Mutations in a minibinder against ADAMTS-like 1

A tyrosine on a strand, with a ring for packing and a hydroxyl for hydrogen bonding, is the most distinctive residue of this site on ADAMTS-like 1. The site also includes a leucine-rich helix and several charged loops.

Target sequence: MEGCRWTAAGTLLLASLLLSSRTARSEEDRDSLWDAWGSWSECSRTCGGGASYSLRRCLSSKTCEGRNIRYRTCSNVDCPPEAGDFRAQQCSAHNDVKYQGQFYEWLPVSNDPDNPCSLKCQARGAALVVELAPKVLDGTRCYTESLDMCISGLCQVRREALLCHFC

Starting design, a helical minibinder of 78 residues: DNREVIEGLYHELKFFIYAFQNGDDEEYITMEDIEWYSEILIIVLKNKKNRKMFLEIVKDDKDVREVVERFIKEIDKQ

Here is the predicted structure of the unmutated complex.
Amino acid sequence: MEGCRWTAAGTLLLASLLLSSRTARSEEDRDSLWDAWGSWSECSRTCGGGASYSLRRCLSSKTCEGRNIRYRTCSNVDCPPEAGDFRAQQCSAHNDVKYQGQFYEWLPVSNDPDNPCSLKCQARGAALVVELAPKVLDGTRCYTESLDMCISGLCQVRREALLCHFC
Amino acid sequence: DNREVIEGLYHELKFFIYAFQNGDDEEYITMEDIEWYSEILIIVLKNKKNRKMFLEIVKDDKDVREVVERFIKEIDKQ
Repeated sequence: MEGCRWTAAGTLLLASLLLSSRTARSEEDRDSLWDAWGSWSECSRTCGGGASYSLRRCLSSKTCEGRNIRYRTCSNVDCPPEAGDFRAQQCSAHNDVKYQGQFYEWLPVSNDPDNPCSLKCQARGAALVVELAPKVLDGTRCYTESLDMCISGLCQVRREALLCHFC
Repeated sequence: DNREVIEGLYHELKFFIYAFQNGDDEEYITMEDIEWYSEILIIVLKNKKNRKMFLEIVKDDKDVREVVERFIKEIDKQ
């Protein structure tokens, strides 16, 4: 496989760089207490609704109760009409990469009942549907015409999105 | 252009870095995630226009910039 050498080398490179950023050891003397929440990240999108996260660190080697990440919605303004569909953009980013020896124009497969937050794409003009990524980028809508968005590969339930609407 | 996708990739890389720095990687990040991300990062960085845009977007984020520049170095070797 022509791309296999790059895939393995790239994976090892990224893993090694991420591992080198690790703190050597946790502070074992502390209670299971959380550090303060960090600043909110930049939004995953500039329009059309995206997600921002804030992280906190457990200050103990023991498990802290609760989560170390929280999300909020952001960039809740309409995109310019020429921007197009965000899932489509993610699929088309793969157009320059061979799939099984051929290049394709990848179109989005929306509303997948099994996993709406994986990136499934269909080759234009063929009956070929492929999961090109296990997760879509944060802020991708779970379903067409839905306010629910995928965050970290999980569809955020419409009830929480509805509550934010009334805020 | 691919600005929205590149900003999403930046957001994801920041999450990876933070999770590893805090020892939380096993809870949120699988090896499959790393493989997927490295593939799309290579695709983006091989394109000159996308590479320039990525570097501009991350220019003030030292941790992310270091990873991106290291990938560029390895891509350009081959």

All structures here are computer models, and all binding effects are predicted from them rather than measured.

Design 1. Ser38 to Ala, in the binder's third helix, is predicted to bind far better than the starting design, which has no reliable placement on the target. Ala38 rests against target Gly10 and Leu14. A methyl group plausibly suits the shallow surface at a glycine, although this small contact hardly explains so large a gain. The mutation is carried forward.

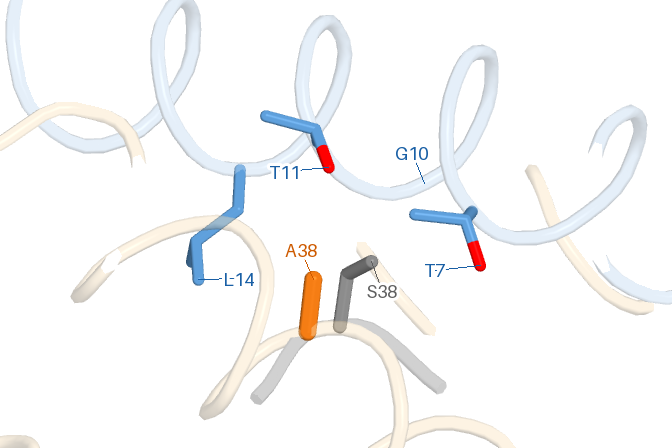
Ser38 to Ala near target Gly10, Thr11 and Leu14, with the old side chain gray, the new one orange and target residues blue. Throughout, dashed lines are the polar contacts of just the one model drawn; the discussion ignores those that don't recur across predictions.

Design 2. Phe16 to Ile with Ile43 to Trp is computed to be highly unfavorable against the best design so far. Phe16, in the first helix, had touched target Leu18, and Ile43, in the third, target His94 and Val97. The binder now lacks a dependable placement. Tryptophan may be too bulky, or the phenylalanine ring may be missed.

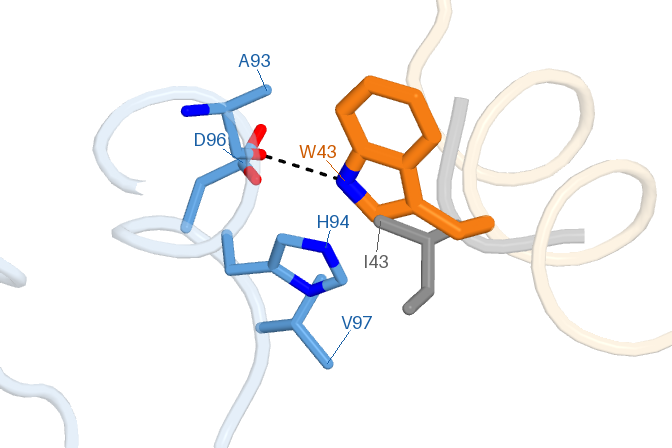
Ile43 to Trp beside target Ala93, His94, Asp96 and Val97.

Design 3. With Ile34 to Val and Tyr37 to Phe, the binder is predicted to bind much worse. Both third-helix residues had met target Leu14, and Ile34 also reached target Thr11 and Ala15. Only a methyl group and a hydroxyl are removed, yet no convincing complex remains. Either loss could be responsible.

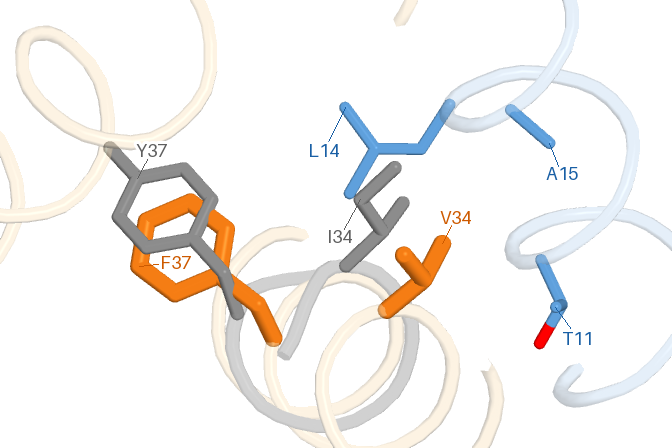
Ile34 to Val and Tyr37 to Phe, with target Thr11, Leu14 and Ala15.

Design 4. His11 to Arg, in the first helix, is computed to be strongly unfavorable. The histidine had hydrogen-bonded to the backbone of target Glu42 and lain against target Ser44 and Tyr53. With arginine the placement becomes uncertain, suggesting that a long, charged chain fits poorly where the compact ring sat.

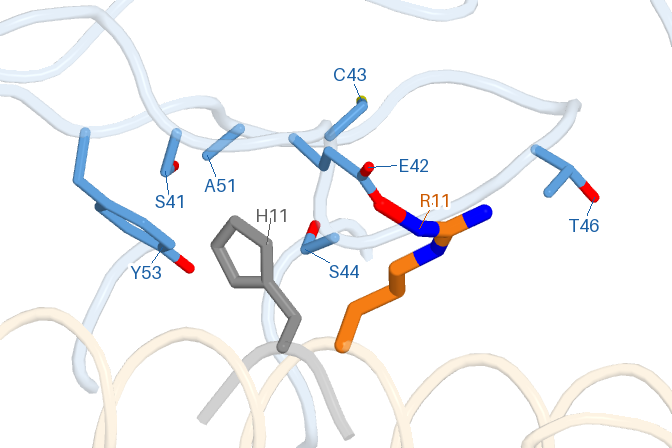
His11 to Arg among target Glu42, Ser44 and Tyr53.

Design 5. Combining Asn2 to Asp, Glu4 to Asn and Phe15 to Ile gives a design predicted to bind far worse. Asn2 had only grazed the target. Glu4, however, had a salt bridge to target Arg45, a hydrogen bond to Thr46 and contact with Phe86, while Phe15 lay against target Tyr53 and Leu55. These two first-helix mutations seem the likelier reasons that the binder no longer docks reliably.

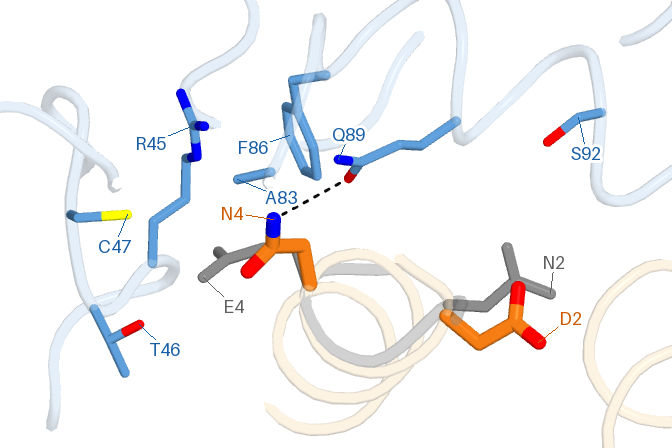
Glu4 to Asn and Asn2 to Asp near target Arg45, Thr46, Phe86 and Gln89.

Design 6. Tyr18 to Asp with Ala38 to Ser is predicted to bind better, and both are kept. In the first helix, Tyr18 had leaned on target Leu55, whereas Asp18 touches and hydrogen-bonds to target Tyr53. Ser38 retains alanine's packing and adds hydrogen bonds to target Thr11. Since serine is the original residue, Asp18 alone separates this design from the start and accounts for the advantage over it, perhaps by anchoring the helix.

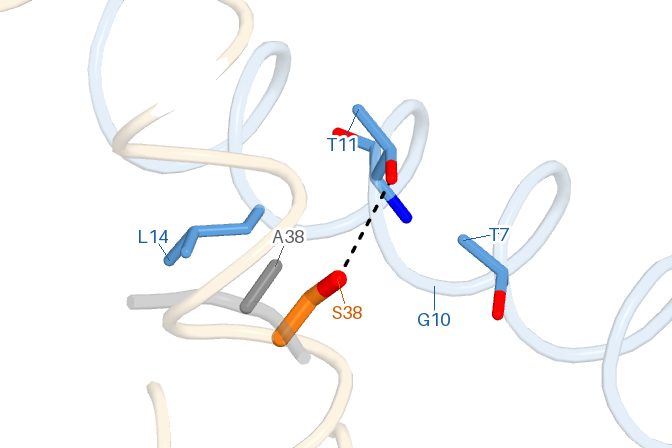
Ala38 to Ser facing target Gly10, Thr11 and Leu14.

Design 7. Together, Val5 to Phe, Lys14 to Trp and Ile34 to Tyr are computed to be very unfavorable. Val5 had fitted against target Gln89 and Gln90, the Lys14 backbone had bonded to target Tyr53, and Ile34 had sat among target Leu14, Ala15 and Leu18. No trustworthy arrangement survives, possibly because one or more of the new rings crowd the interface.

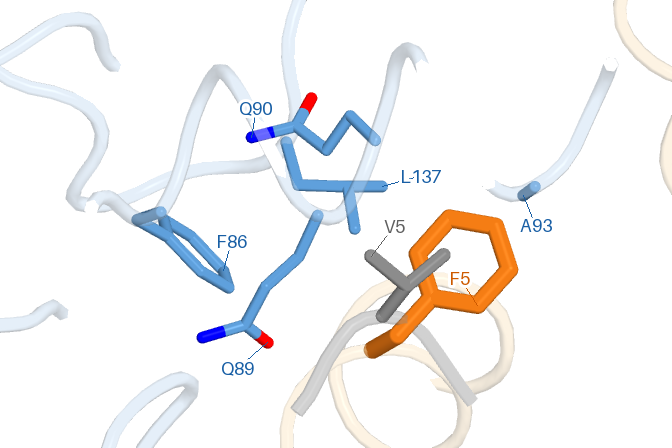
Val5 to Phe near target Gln89, Gln90 and Leu137.

Design 8. Asp25 to Trp, in the second helix, is computed to be favorable and is carried forward. A salt bridge to target Arg22 disappears, and tryptophan finds no lasting partner. Elsewhere, binder Phe16 moves from target Leu14 and Leu18 to Leu13 and Leu17, and binder Phe20 trades target Leu19 for Leu14. These contacts do not clearly explain the gain.

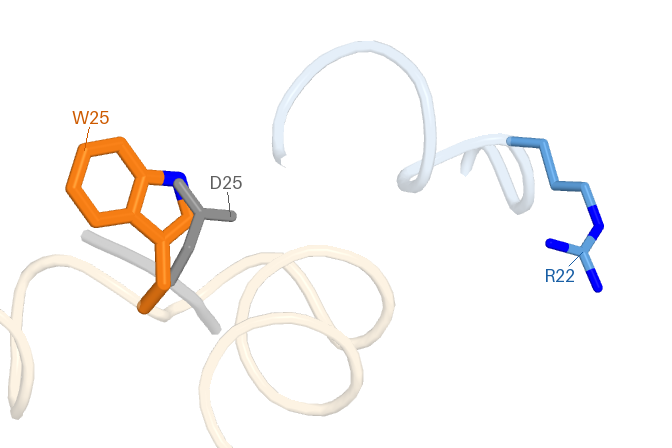
Asp25 to Trp, shown with target Arg22.

Design 9. Leu9 to Ile, Trp25 to Asp and Ile40 to Gln yield a binder predicted to bind better, which becomes the best design so far. Ile9, in the first helix, packs against target Leu137, which leucine only brushed. Position 40 exchanges a glancing contact with target His94 for one with Ala133, and position 25 still has no steady partner. Binder Glu12 and Trp36 gain hydrogen bonds to the backbones of target Asp138 and Lys135, respectively. A closer fit along that loop may explain the result, though no single mutation can be credited.

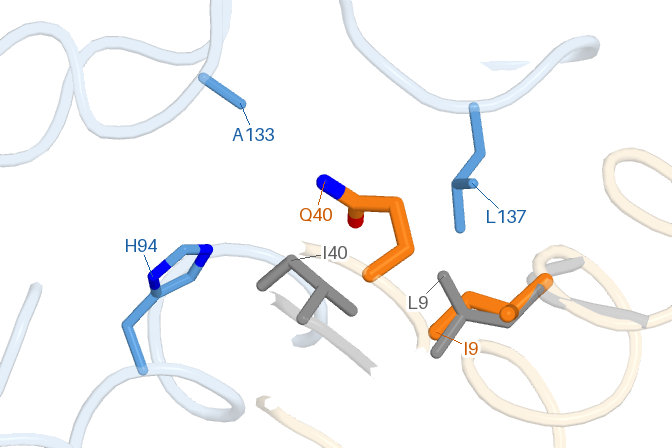
Leu9 to Ile and Ile40 to Gln, with target His94, Ala133 and Leu137.

Design 10. His11 to Asp with Glu12 to Asp is predicted to bind far worse. His11 had engaged target Glu42, Ser44 and Tyr53, and Glu12 had reached target Leu137 and the Asp138 backbone despite their like charges. The complex is now poorly defined. Short acidic side chains may lose those contacts while being repelled by target Glu42 and Asp138.

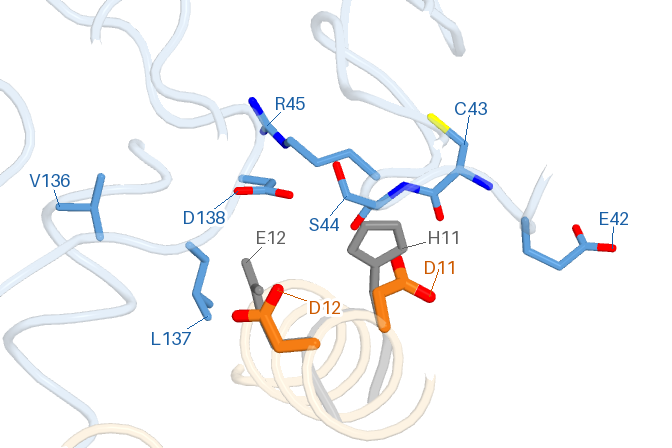
His11 to Asp and Glu12 to Asp, overlaid on the earlier design's pose, near target Glu42, Ser44, Leu137 and Asp138.

Design 11. His11 to Thr is computed to be roughly neutral and is not adopted. Of histidine's partners, threonine keeps only target Ser44. The binder shifts, and its Phe15 and Asp18 lose hydrogen bonds to target Tyr53, while contacts form with target Leu55, Ser21 and Arg22. These gains may offset the losses.

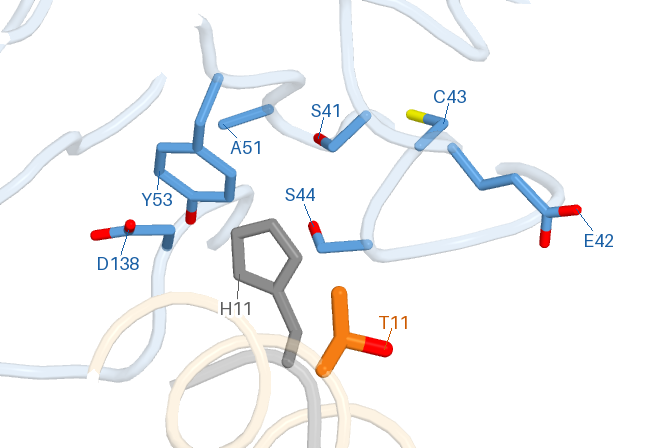
His11 to Thr beside target Glu42, Ser44 and Tyr53.

Design 12. Changing Arg70 to Glu, in the fifth helix, is computed to be unfavorable. Arginine had no persistent target contact, whereas glutamate touches target Leu17, and binder Glu12 loses target Leu137. A carboxylate is a poor partner for leucine, and the charge reversal might disturb the binder itself, but the contacts leave the cause open.

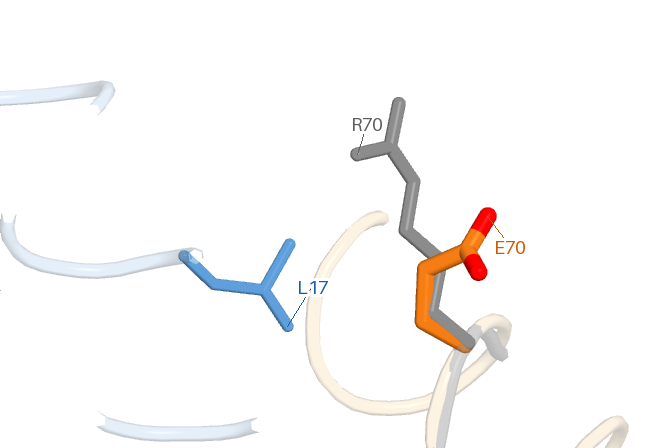
Arg70 to Glu next to target Leu17.

Design 13. Lys46 to His, in the third helix, is predicted to bind about equally well, and lysine stays. Histidine reaches target Val97, where lysine had no stable contact. Binder Ile75 gains target Trp6 while binder Glu12 loses target Leu137, so the changes may simply balance.

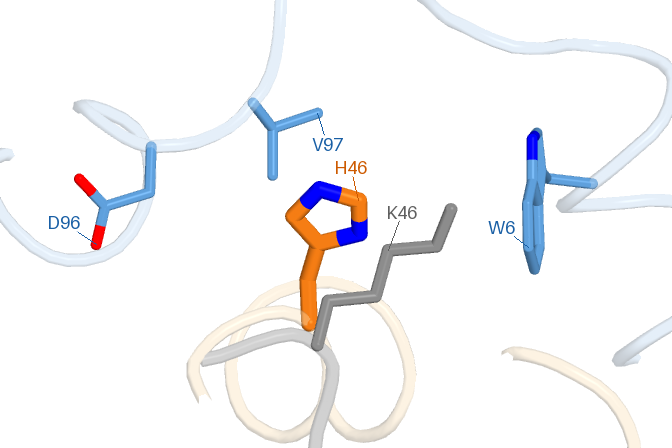
Lys46 to His near target Trp6, Asp96 and Val97.

Design 14. The pairing of Glu27 to Asp and Ile43 to Tyr is predicted to bind much worse. Position 27 gives up only a faint contact with target Thr63. Ile43 had nestled against target Ala93, His94 and Val97, but tyrosine keeps only Ala93, and binder Ile9 and Trp36 lose contacts with target Leu137 and Lys135. As in design 2, a large ring at position 43 is suspect, although neither design isolates it.

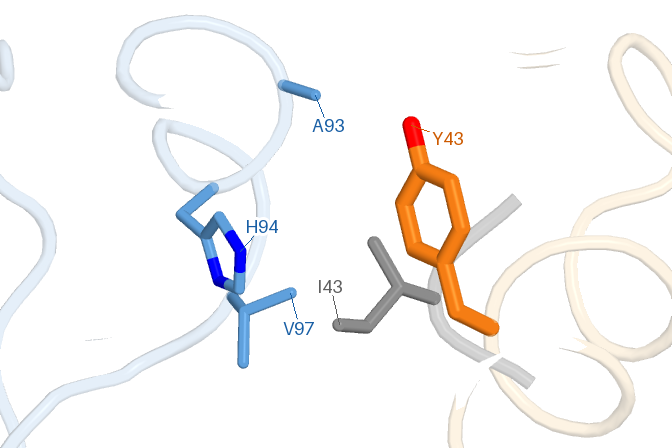
Ile43 to Tyr with target Ala93, His94 and Val97.

Design 15. Glu4 to Gln, Lys14 to Ile and Asn47 to Lys are jointly computed to be unfavorable. Gln4 reduces the salt bridge with target Arg45 to a hydrogen bond and loses target Thr46. The binder shifts, and position 14 swaps its backbone bond to target Tyr53 for contact with Arg22. In a binder loop, Lys47 turns a hydrogen bond with target Asp96 into a salt bridge, apparently too little compensation.

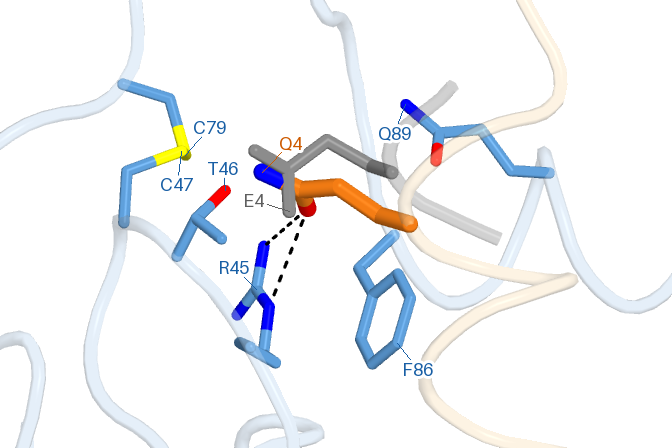
Glu4 to Gln beside target Arg45, Thr46 and Phe86.

Design 16. With Phe16 to Met, Asn22 to Asp and Asp24 to Glu, the design is predicted to bind worse. Met16 reaches target Leu14 and Leu18, where phenylalanine at this stage has no steady contact. Position 22 leaves target Leu55 and the Arg56 backbone for Arg57. Glu24 keeps a hydrogen bond to target Asn68 and adds a salt bridge to Arg25. Contacts lost elsewhere, at target Leu137 and Lys135, may outweigh these additions.

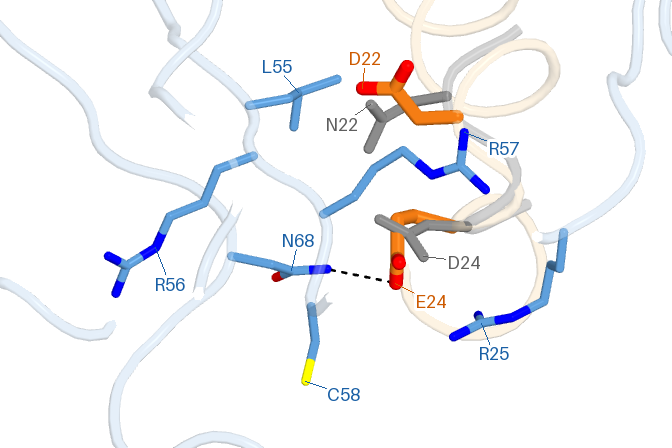
Asn22 to Asp and Asp24 to Glu among target Arg25, Leu55, Arg56, Arg57 and Asn68.

Design 17. Tyr37 to Leu, in the third helix, is predicted to bind better and is kept. Tyrosine had no consistent partner in the best design so far, while leucine packs against target Leu14. A smaller, nonpolar side chain probably fits this hydrophobic helix more readily. Elsewhere, target Leu137 gains binder Val5 as a partner and loses binder Glu12.

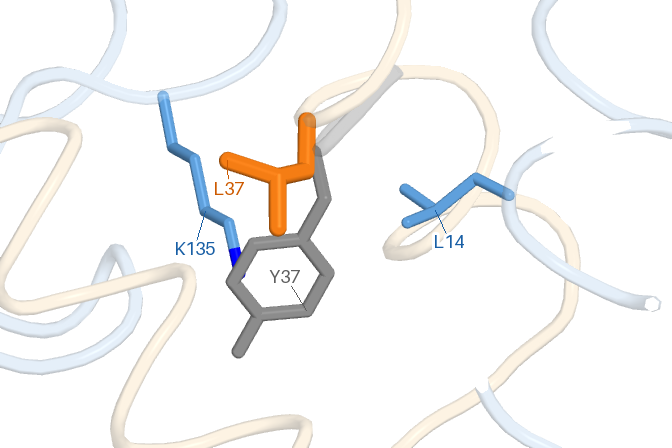
Tyr37 to Leu with target Leu14 and Lys135.

Design 18. Ile34 to Phe leaves predicted binding essentially unchanged, so isoleucine remains. Both side chains touch target Leu14, Ala15 and Leu18. This patch seems able to accept a ring, which cautions against blaming design 7 on bulk at position 34 alone.

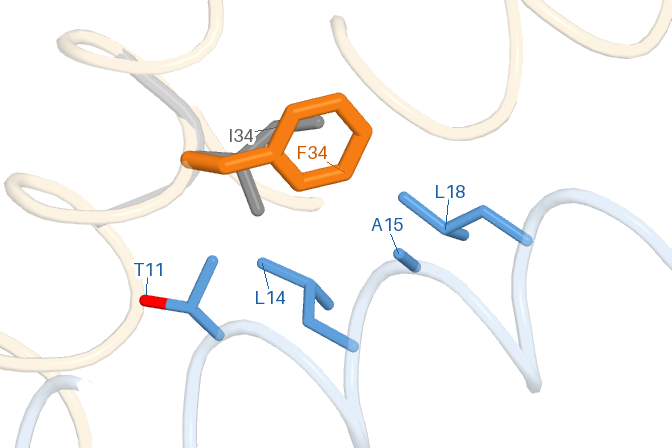
Ile34 to Phe against target Leu14, Ala15 and Leu18.

Design 17 is the best overall and is predicted to bind far better than the start. It carries Leu9 to Ile, Tyr18 to Asp, Tyr37 to Leu and Ile40 to Gln, with positions 25 and 38 back at their original residues.

Final sequence: DNREVIEGIYHELKFFIDAFQNGDDEEYITMEDIEWLSEQLIIVLKNKKNRKMFLEIVKDDKDVREVVERFIKEIDKQ

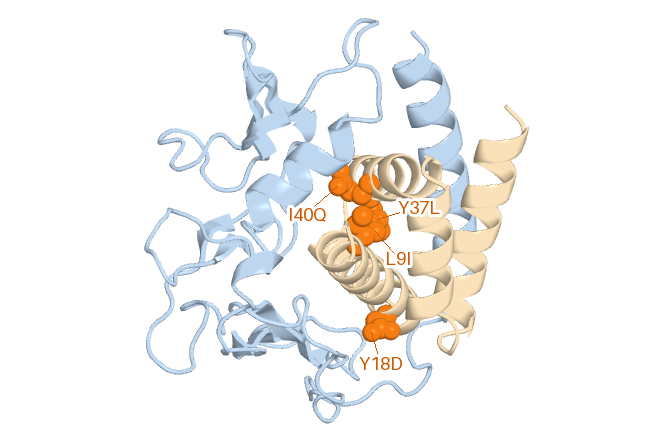
The final complex, with the target pale blue, the binder pale orange and side chains that differ from the start as orange spheres.

The predictions favor a binder that surrounds target Tyr53 with hydrogen bonds and packing, here from Asp18, Phe15 and His11. Aspartate is preferred to tyrosine at position 18, and position 11 accepts histidine or threonine. Along the target's leucine-rich helix, they favor leucine at binder position 37, isoleucine or phenylalanine at 34, and a small residue at 38. Evidence from combined mutations, which is less direct, supports Glu4 near target Arg45 and Thr46, Ile43 against target His94 and Val97, and Ile9 and Trp36 along the target loop bearing Lys135 and Leu137.

The predictions argue against arginine at binder position 11 and glutamate at 70. More tentatively, they disfavor aspartates at 11 and 12, large aromatic rings at 43, and new contacts gained at the expense of that target loop.